# A nanobody against a mycobacterial sensor domain protein

The target is a sensor domain-containing protein from Mycobacterium, and the sequence used may represent just one domain.

Target sequence: MRRIANDEELTARAGADLRRPPPGDVKAPGPCRAVGISDLTFVGGWSTFRSAGYSRVSDDIAPSGIAPFGSVSQAVAVYPNWHAAHQALDQLESLLTACLALNDPKYAFSLDHHDSPTLRIAAQGWMHLYRVQNSVMISVGVVGVEPTERIATAVLQTVTDRIE

Starting nanobody (VHH): QVQLVESGGGLVQSGDSLRLSCTASGRIIRFTDVGWYRQAPGKRRELVADITTSGYTDYADSVKGRFTISRDNTKDTVYLQMNSLKPEDTAVYYCNADQPFFGLDYWGKGTQVTVSS

Here is the predicted structure of the unmutated complex.
């Protein structure tokens, strides 16, 4: 059970503890497959990858809709050095920029730098944050949790603090 | 587990209208792309209409001008208004809610629409 910043309790999501970046949305147009956590998000050259995911467990039957769905995803990839990790983040930003230039309505999101070293993408109801700490590239994604940015930032800080 | 429930299907005559509803638990409608699909006997499931979270809509050529998709986030519901129905619109209609960045892909069990001549 993981308590997030708004005191909601989340449980570990089955299948979210990965040792390799997943393929992501294989139907995505080219660079848009880099959104989220995928093998385009974490370009090659890393030695270790770990992910984890947490969600609200729901056994509701619609339309009685009781507990809102919510999920937190996190991943880290260790690169040979700071320069390699930063190049990976730069390439991710390049791919996300190229995705936006396609103007695909299914991939409409904002892209900016949050607090300088953090790359942020967001749309209604979800956010991803990406950061390099030392030789580690970090990804945090949240969906269906409020307040979205505060929770994403808190999770990102928690992951960052575990890295020297 | 999140569930989608379709309703509003039935037996109607050519030229009639129906409105389908897709209601979702978990308040997921506001952050998913939602599509209506249909499958007639012996045919592949085909996209009929979809609506993105930003409100962009797209339609199959065969239904353009007759069907309208809309979203009401406050009711966690997506609608398909079907006007000027034809016998070839006869199918089971399915609702899909998709958010691939977080691995979300939910389907309803379908509602039958039958249009007689």
């Amino acid at each position: 059970m993981r308590r997030i910043a708004n005191d909601e309790e989340l449980t570990a999501r089955a299948g979210a503890d990965l040792r390799r970046p997943p393929p992501g949305d294989v139907k995505a147009p080219g660079p848009c497959r880099a959104v989220g956590i995928s093998d385009l998000t974490f370009v090659g050259g890393w030695s270790t990858f770990r992910s984890a995911g947490y969600s609200r467990v729901s056994d509701d039957i619609a339309p009685s809709g009781i507990a809102p769905f919510g999920s937190v995803s996190q991943a880290v990839a260790v690169y040979p050095n700071w320069h390699a990790a930063h190049q990976a983040l730069d390439q991710l930003e390049s791919l996300l920029t190229a995705c936006l230039a396609l103007n695909d309505p299914k991939y409409a999101f904002s892209l900016d730098h949050h607090d300088s070293p953090t790359l942020r993408i967001a749309a209604q109801g979800w956010m991803h944050l990406y950061r390099v700490q030392n030789s580690v590239m970090i990804s945090v994604g949240v969906v269906g949790v409020e307040p979205t940015e505060r929770i994403a930032t808190a999770v990102l800080q928690t992951v960052t603090d575990r890295i020297e | 587990q999140v569930q989608l429930v379709e309703s509003g299907g039935g037996l109607v005559q050519s030229g009639d209208s129906l409105r389908l509803s897709c209601t979702a638990s978990g308040r997921i409608i506001r952050f998913t792309d939602v599509g209506w699909y249909r499958q007639a006997p012996g045919k592949r499931r085909e996209l009929v209409a979809d609506i993105t979270t930003s409100g962009y809509t797209d339609y199959a050529d065969s239904v353009k001008g007759r069907f309208t998709i809309s979203r009401d986030n406050t009711k966690d519901t997506v609608y398909l208004q079907m006007n000027s129905l034809k016998p070839e619109d006869t199918a089971v209609y399915y609702c899909n809610a998709d958010q691939p960045f977080f691995g979300l892909d939910y389907w309803g069990k379908g509602t039958q629409v039958t249009v007689s001549s």

Both chains are numbered sequentially, without an antibody numbering scheme. The site on the target spans strand residues W126 to H128 and G141 to V143, with loops carrying V35, F69 and P105 to F109. All structures here are models, and all effects on binding are predicted from them, not measured.

Each variant mutates the nanobody and is compared with the working design, the best so far.

## CDR1 and the tip of CDR3

What do F31→V, Y56→W, F101→Y and Y106→A do together? F31 lies against target F69, V143 and G144, Y56 against target P105, and F101 against target V35, Y107 and W126. Y106 grazes target F69.

Result: The variant ranks far worse and is dropped. No reliable pose emerges, so the loss cannot be traced to any one of these aromatic positions.

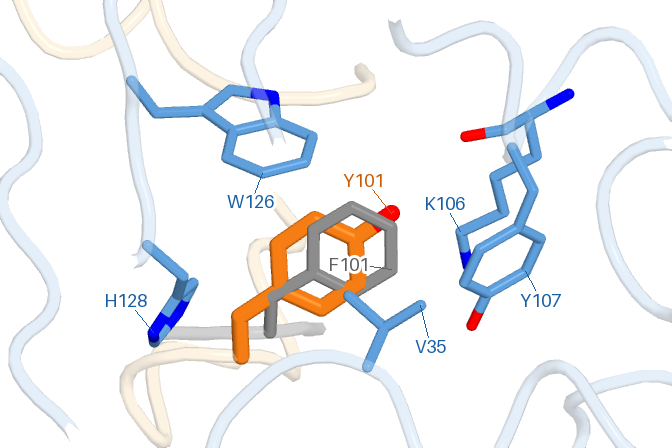
F101→Y near target V35, Y107 and W126, with the old side chain gray, the new one orange and target residues blue. Throughout, dashed lines are the polar contacts of just the one model drawn; the description keeps to bonds found in a majority of the models.

How do D33→W and F101→V fare? D33 forms a salt bridge with target K106, while F101 sits among target V35, Y107 and W126.

Result: The pair is computed to be highly unfavorable, and the starting design stays. The model cannot place the binder with confidence. Valine may be too short for the hydrophobic patch, or tryptophan too bulky beside the lysine.

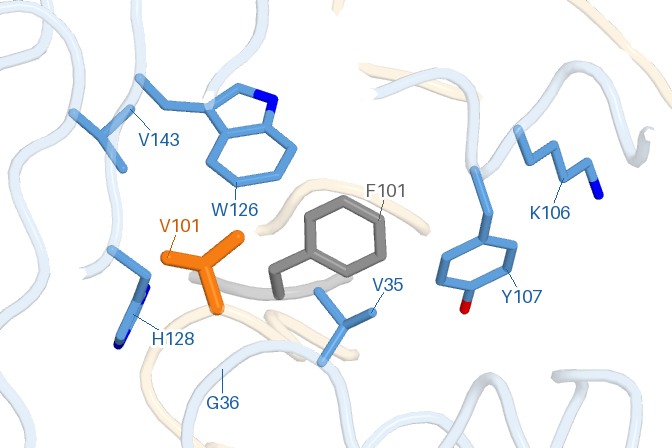
F101→V with target V35, Y107, W126 and H128.

What follows from R30→I, D33→V and D98→W? R30 brushes target Q124, D33 pairs with target K106, and D98 has no lasting partner.

Result: This variant ranks better and becomes the working design. The pose shifts: I30 meets target F69 and V143, V33 rests on target K106, and W98 lightly touches target D25 and Y107. Binder I29 gains target Q124, while binder G26, R27 and I28 lose their hold on target P68 and F69. Added nonpolar packing may outweigh the lost salt bridge, though no mutation is tested alone.

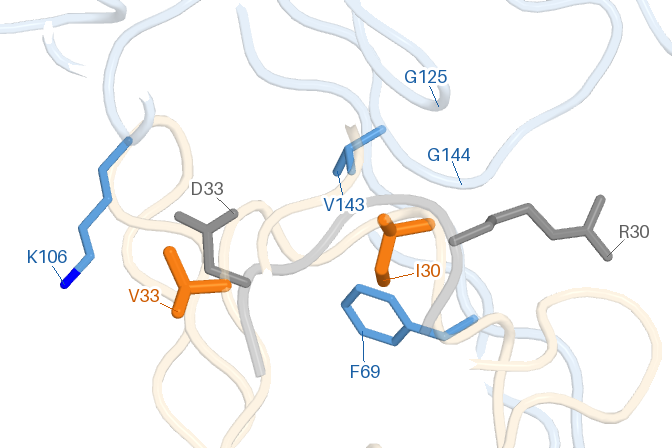
R30→I and D33→V near target F69, K106 and V143, with the old binder laid onto the new pose.

## The CDR3 phenylalanines and their surroundings

What is the effect of T32→L, D50→Y, F102→Y and L104→F? T32 grazes target K106 and W126, and D50 is salt-bridged to that lysine. F102 covers target W126, H128 and G141 to V143, and L104 leans on target F69.

Result: By the score it is far inferior, and it is set aside. With no dependable pose, crowding by the larger side chains and loss of the charge pair are both only possibilities.

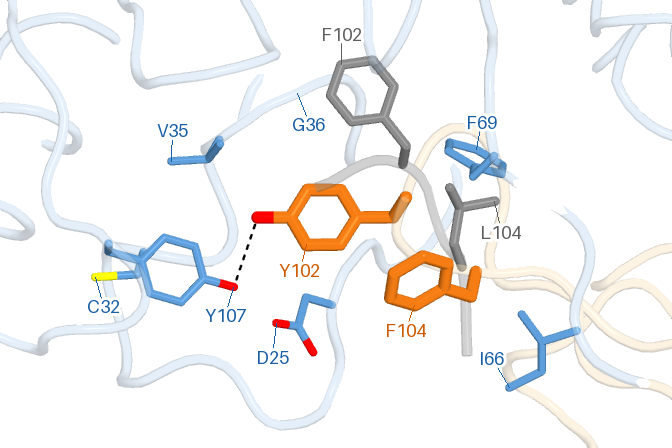
F102→Y and L104→F with target V35, I66, F69 and Y107.

What about I30→V with F101→Y? I30 contacts target F69 and V143, and F101 contacts target V35, Y107 and W126.

Result: The working design stays, as this variant ranks much worse. V30 keeps only target V143. Y101 retains the old contacts and adds a hydrogen bond to the backbone of target K106, while binder T23 and W98 settle against target I66 and D25, respectively. These gains leave the drop unexplained, though burying a hydroxyl or shortening residue 30 could be costly.

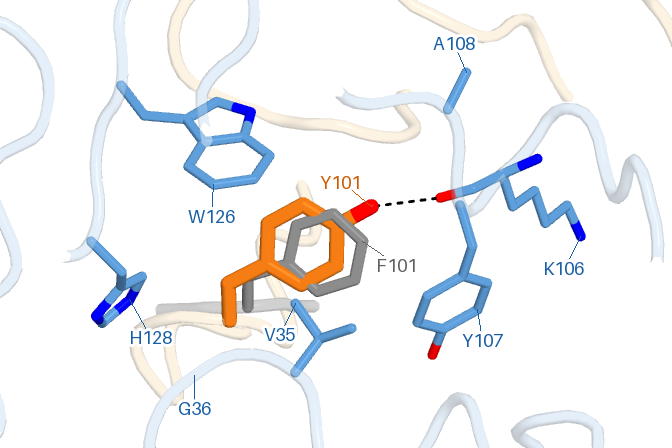
F101→Y beside target V35, K106, Y107 and W126.

How does the binder respond to T53→Q, Y56→V, W98→R and F101→K? T53 skims target Q124, Y56 rests on target P105, W98 skims target D25 and Y107, and F101 occupies its hydrophobic patch.

Result: The set is computed to be very unfavorable and is discarded. Its pose is uncertain. New positive charges near target K106, particularly one in a nonpolar patch, are a plausible cause.

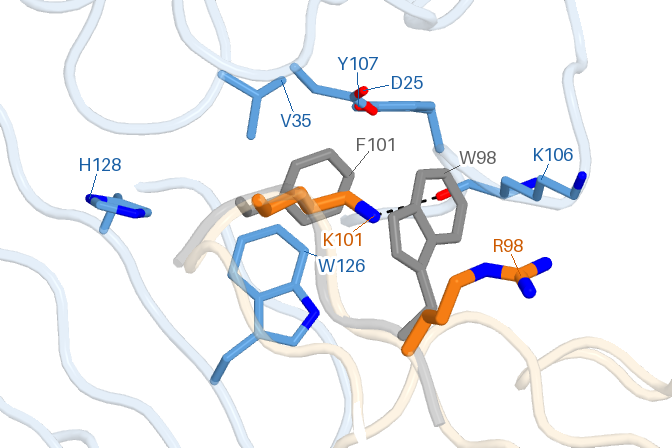
F101→K and W98→R with target D25, V35, K106, Y107 and W126.

What comes of T32→W, Q99→A, F101→I and F102→I? T32 and Q99 both brush target W126, T32 also grazes target K106, and the phenylalanines pack around that same tryptophan.

Result: It ranks far below the working design, with no trustworthy pose. Isoleucine is hydrophobic but lacks a flat ring, so shape may matter here, although the other mutations could also be responsible.

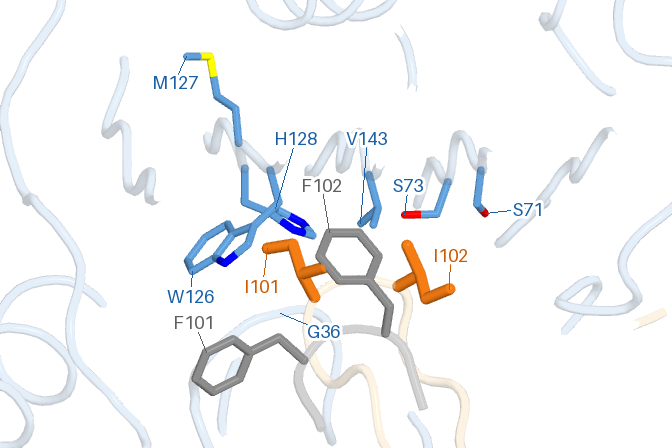
F101→I and F102→I near target W126, H128 and V143.

Where do Y56→S, D58→K, W98→Q and F101→G lead? Y56 touches target P105, D58 has no steady contact, W98 grazes target D25 and Y107, and F101 packs against target V35, Y107 and W126.

Result: The variant is greatly inferior by the score and is not kept. S56 still reaches target P105, and K58 finds no partner. Q98 hydrogen-bonds to target K106 and the G101 backbone to target H128, but binder D50 loses its salt bridge. The new bonds probably cannot replace that bridge and the aromatic packing.

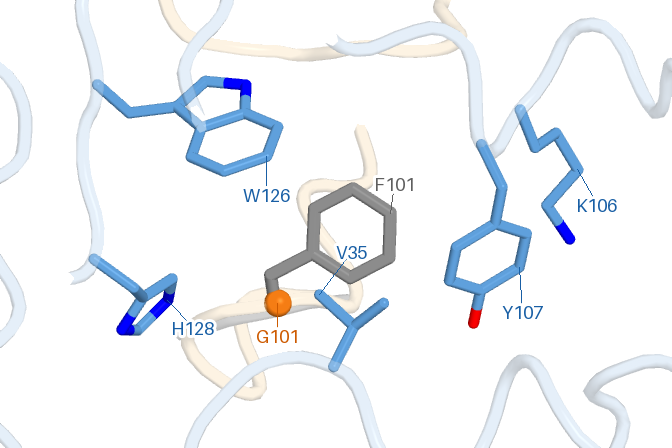
F101→G with target V35, Y107, W126 and H128.

## The flanks of CDR3

What happens with Q99→N and Y106→F? Q99 makes only glancing contact with target W126, as Y106 does with target F69.

Result: The pair is computed to be favorable and joins the working design. Both contacts remain light, but elsewhere binder I30 gains target G125, W98 packs against target Y107, and F101 reaches target F109. Trimming these side chains may let the loops seat more closely.

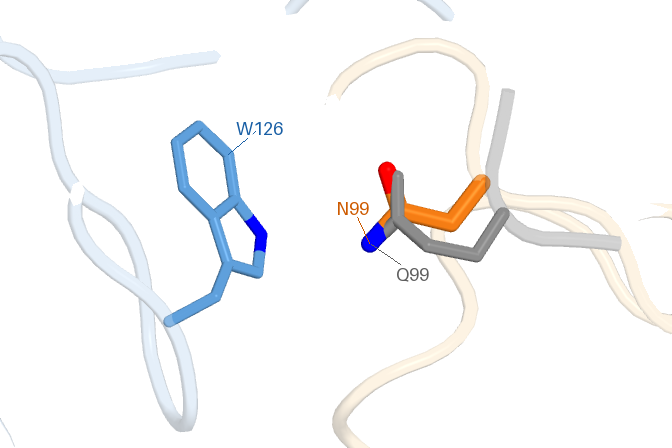
Q99→N next to target W126.

How do I30→L, D50→N, N99→L and F102→W compare? I30 touches target F69, G125 and V143, D50 pairs with target K106, N99 brushes target W126, and F102 lies across the target's strands.

Result: They rank much worse and are left behind. No firm pose is found. Asparagine cannot form the salt bridge, and tryptophan may fit the strand surface poorly.

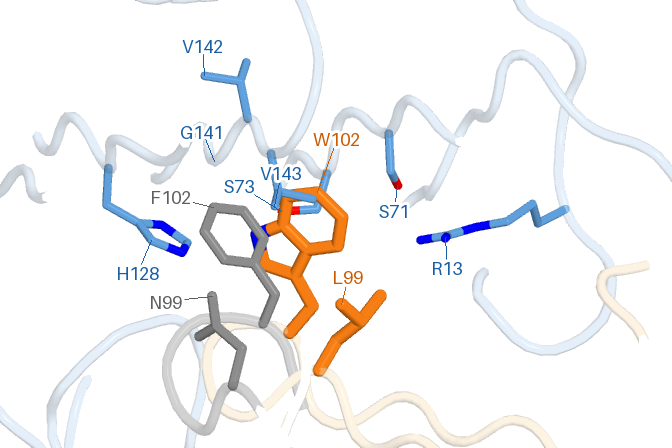
F102→W and N99→L with target S73, H128 and G141 to V143.

What do N99→D and P100→T bring? N99 grazes target W126, and P100 rests against target Y107.

Result: The change is computed to be strongly unfavorable, so the working design stands. The binder has no convincing placement. Proline's rigidity may help present the neighboring phenylalanines, or the added charge may be poorly tolerated.

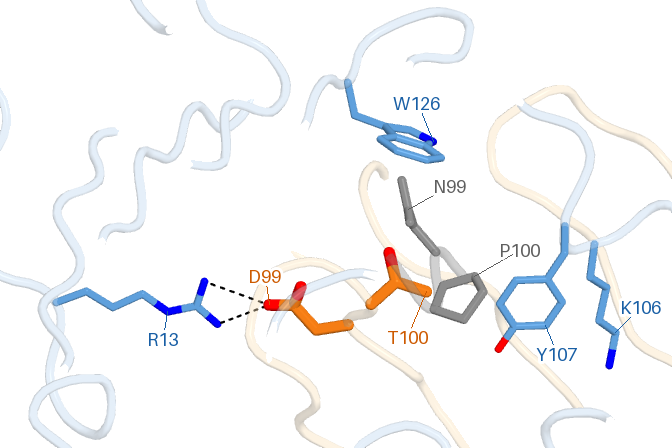
P100→T and N99→D near target K106, Y107 and W126.

## CDR1 and neighboring loops

How does I29→T fare alongside V33→D? I29 packs against target Q124, and V33 against target K106.

Result: This pair ranks far worse and is dropped. T29 only skims target Q124, and binder I30 loses target G125. The restored D33 touches target K106 without recovering its salt bridge, so it may pay for burying a charge with little return.

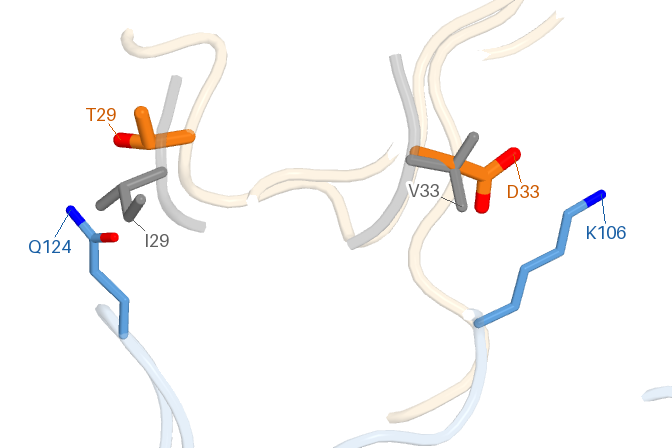
V33→D and I29→T with target K106 and Q124.

What do T32→S and F102→L yield? T32 lightly contacts target K106 and W126, while F102 spans target W126, H128 and G141 to V143.

Result: The score finds the variant far inferior, and it goes no further. No reliable pose forms. Since T32 touches so little, losing the ring is the likelier cause, though the two are not separated.

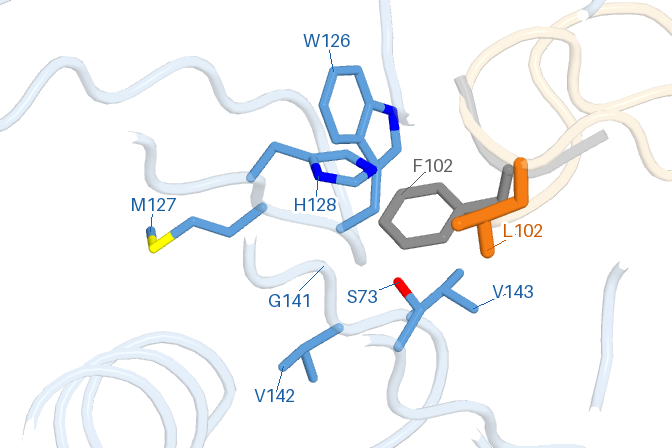
F102→L against target W126, H128 and G141 to V143.

What is the outcome of I28→L, V34→M, T53→P and S54→T? None of these residues currently holds a steady target contact.

Result: The variant ranks better and takes over as the working design. Only L28 gains a partner, target F69. Binder F31 picks up target F69 and V143, I30 trades target G125 and V143 for Q124, and I29 lets go of target Q124. A better-seated CDR1 may explain the gain, but the other mutations could contribute through loop shape.

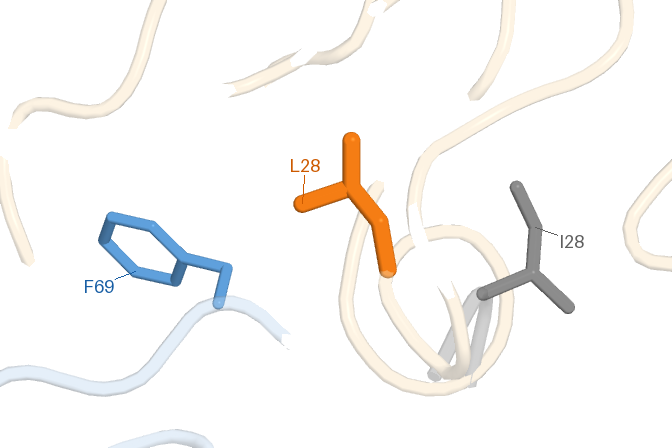
I28→L beside target F69.

What results from I30→G, F31→L and F102→N? I30 touches target Q124, F31 touches target F69, V143 and G144, and F102 covers the target's strands.

Result: Computed to be highly unfavorable, this set is not carried forward. The pose moves, G30 loses contact, L31 loses target F69, and N102 keeps only target V143. Binder W98 gains target D25 and K27, but binder R27 loses its salt bridge to target E146, and F101 loses target I121 and H128. The smaller side chains probably leave too much nonpolar surface uncovered.

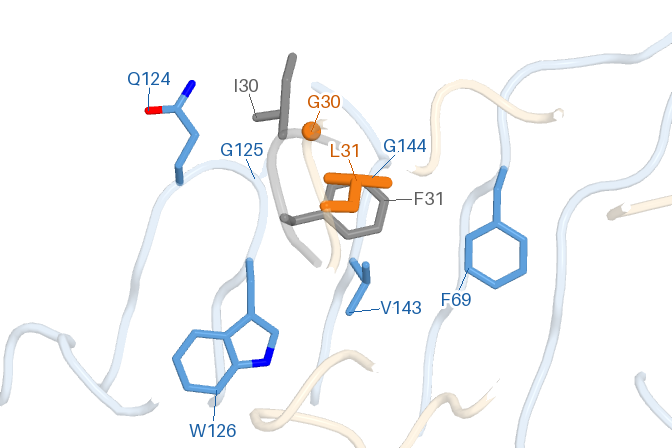
F31→L and I30→G near target F69, Q124, V143 and G144.

## The whole interface

The best design carries I28→L, R30→I, D33→V, V34→M, T53→P, S54→T, D98→W, Q99→N and Y106→F. It ranks far better than the start, with a confidently predicted interface.

Final sequence: QVQLVESGGGLVQSGDSLRLSCTASGRLIIFTVMGWYRQAPGKRRELVADITPTGYTDYADSVKGRFTISRDNTKDTVYLQMNSLKPEDTAVYYCNAWNPFFGLDFWGKGTQVTVSS

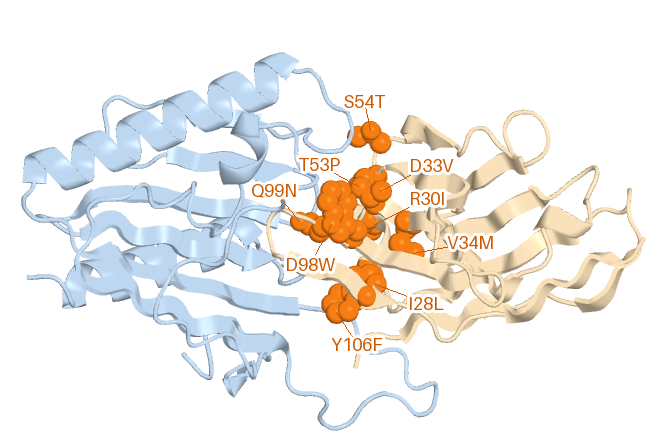
The final complex, with the target pale blue, the binder pale orange and side chains that differ from the start as orange spheres.

What does this target want from a binder? The predictions favor phenylalanines at the CDR3 tip: F101 against target V35, Y107, F109, I121 and W126, and F102 across target W126, H128 and G141 to V143. Binder W98 and P100 pack beside them on target Y107.

They also favor hydrophobic side chains around target F69, supplied by binder V2, L28, F31, L104 and F106, with binder I30 on target Q124 and Y56 on target P105. Complementary charges complete the modelled interface: binder D50 and D58 pair with target K106, and binder R27 with target E146.

The predictions argue against replacing F101 or F102, even with other aromatics, and against removing the D50 charge or P100. Each was tested only alongside other mutations, so these cautions are inferences. An extra hydrogen bond is no guarantee of a better rank, and the gains come from changes around an intact aromatic pair.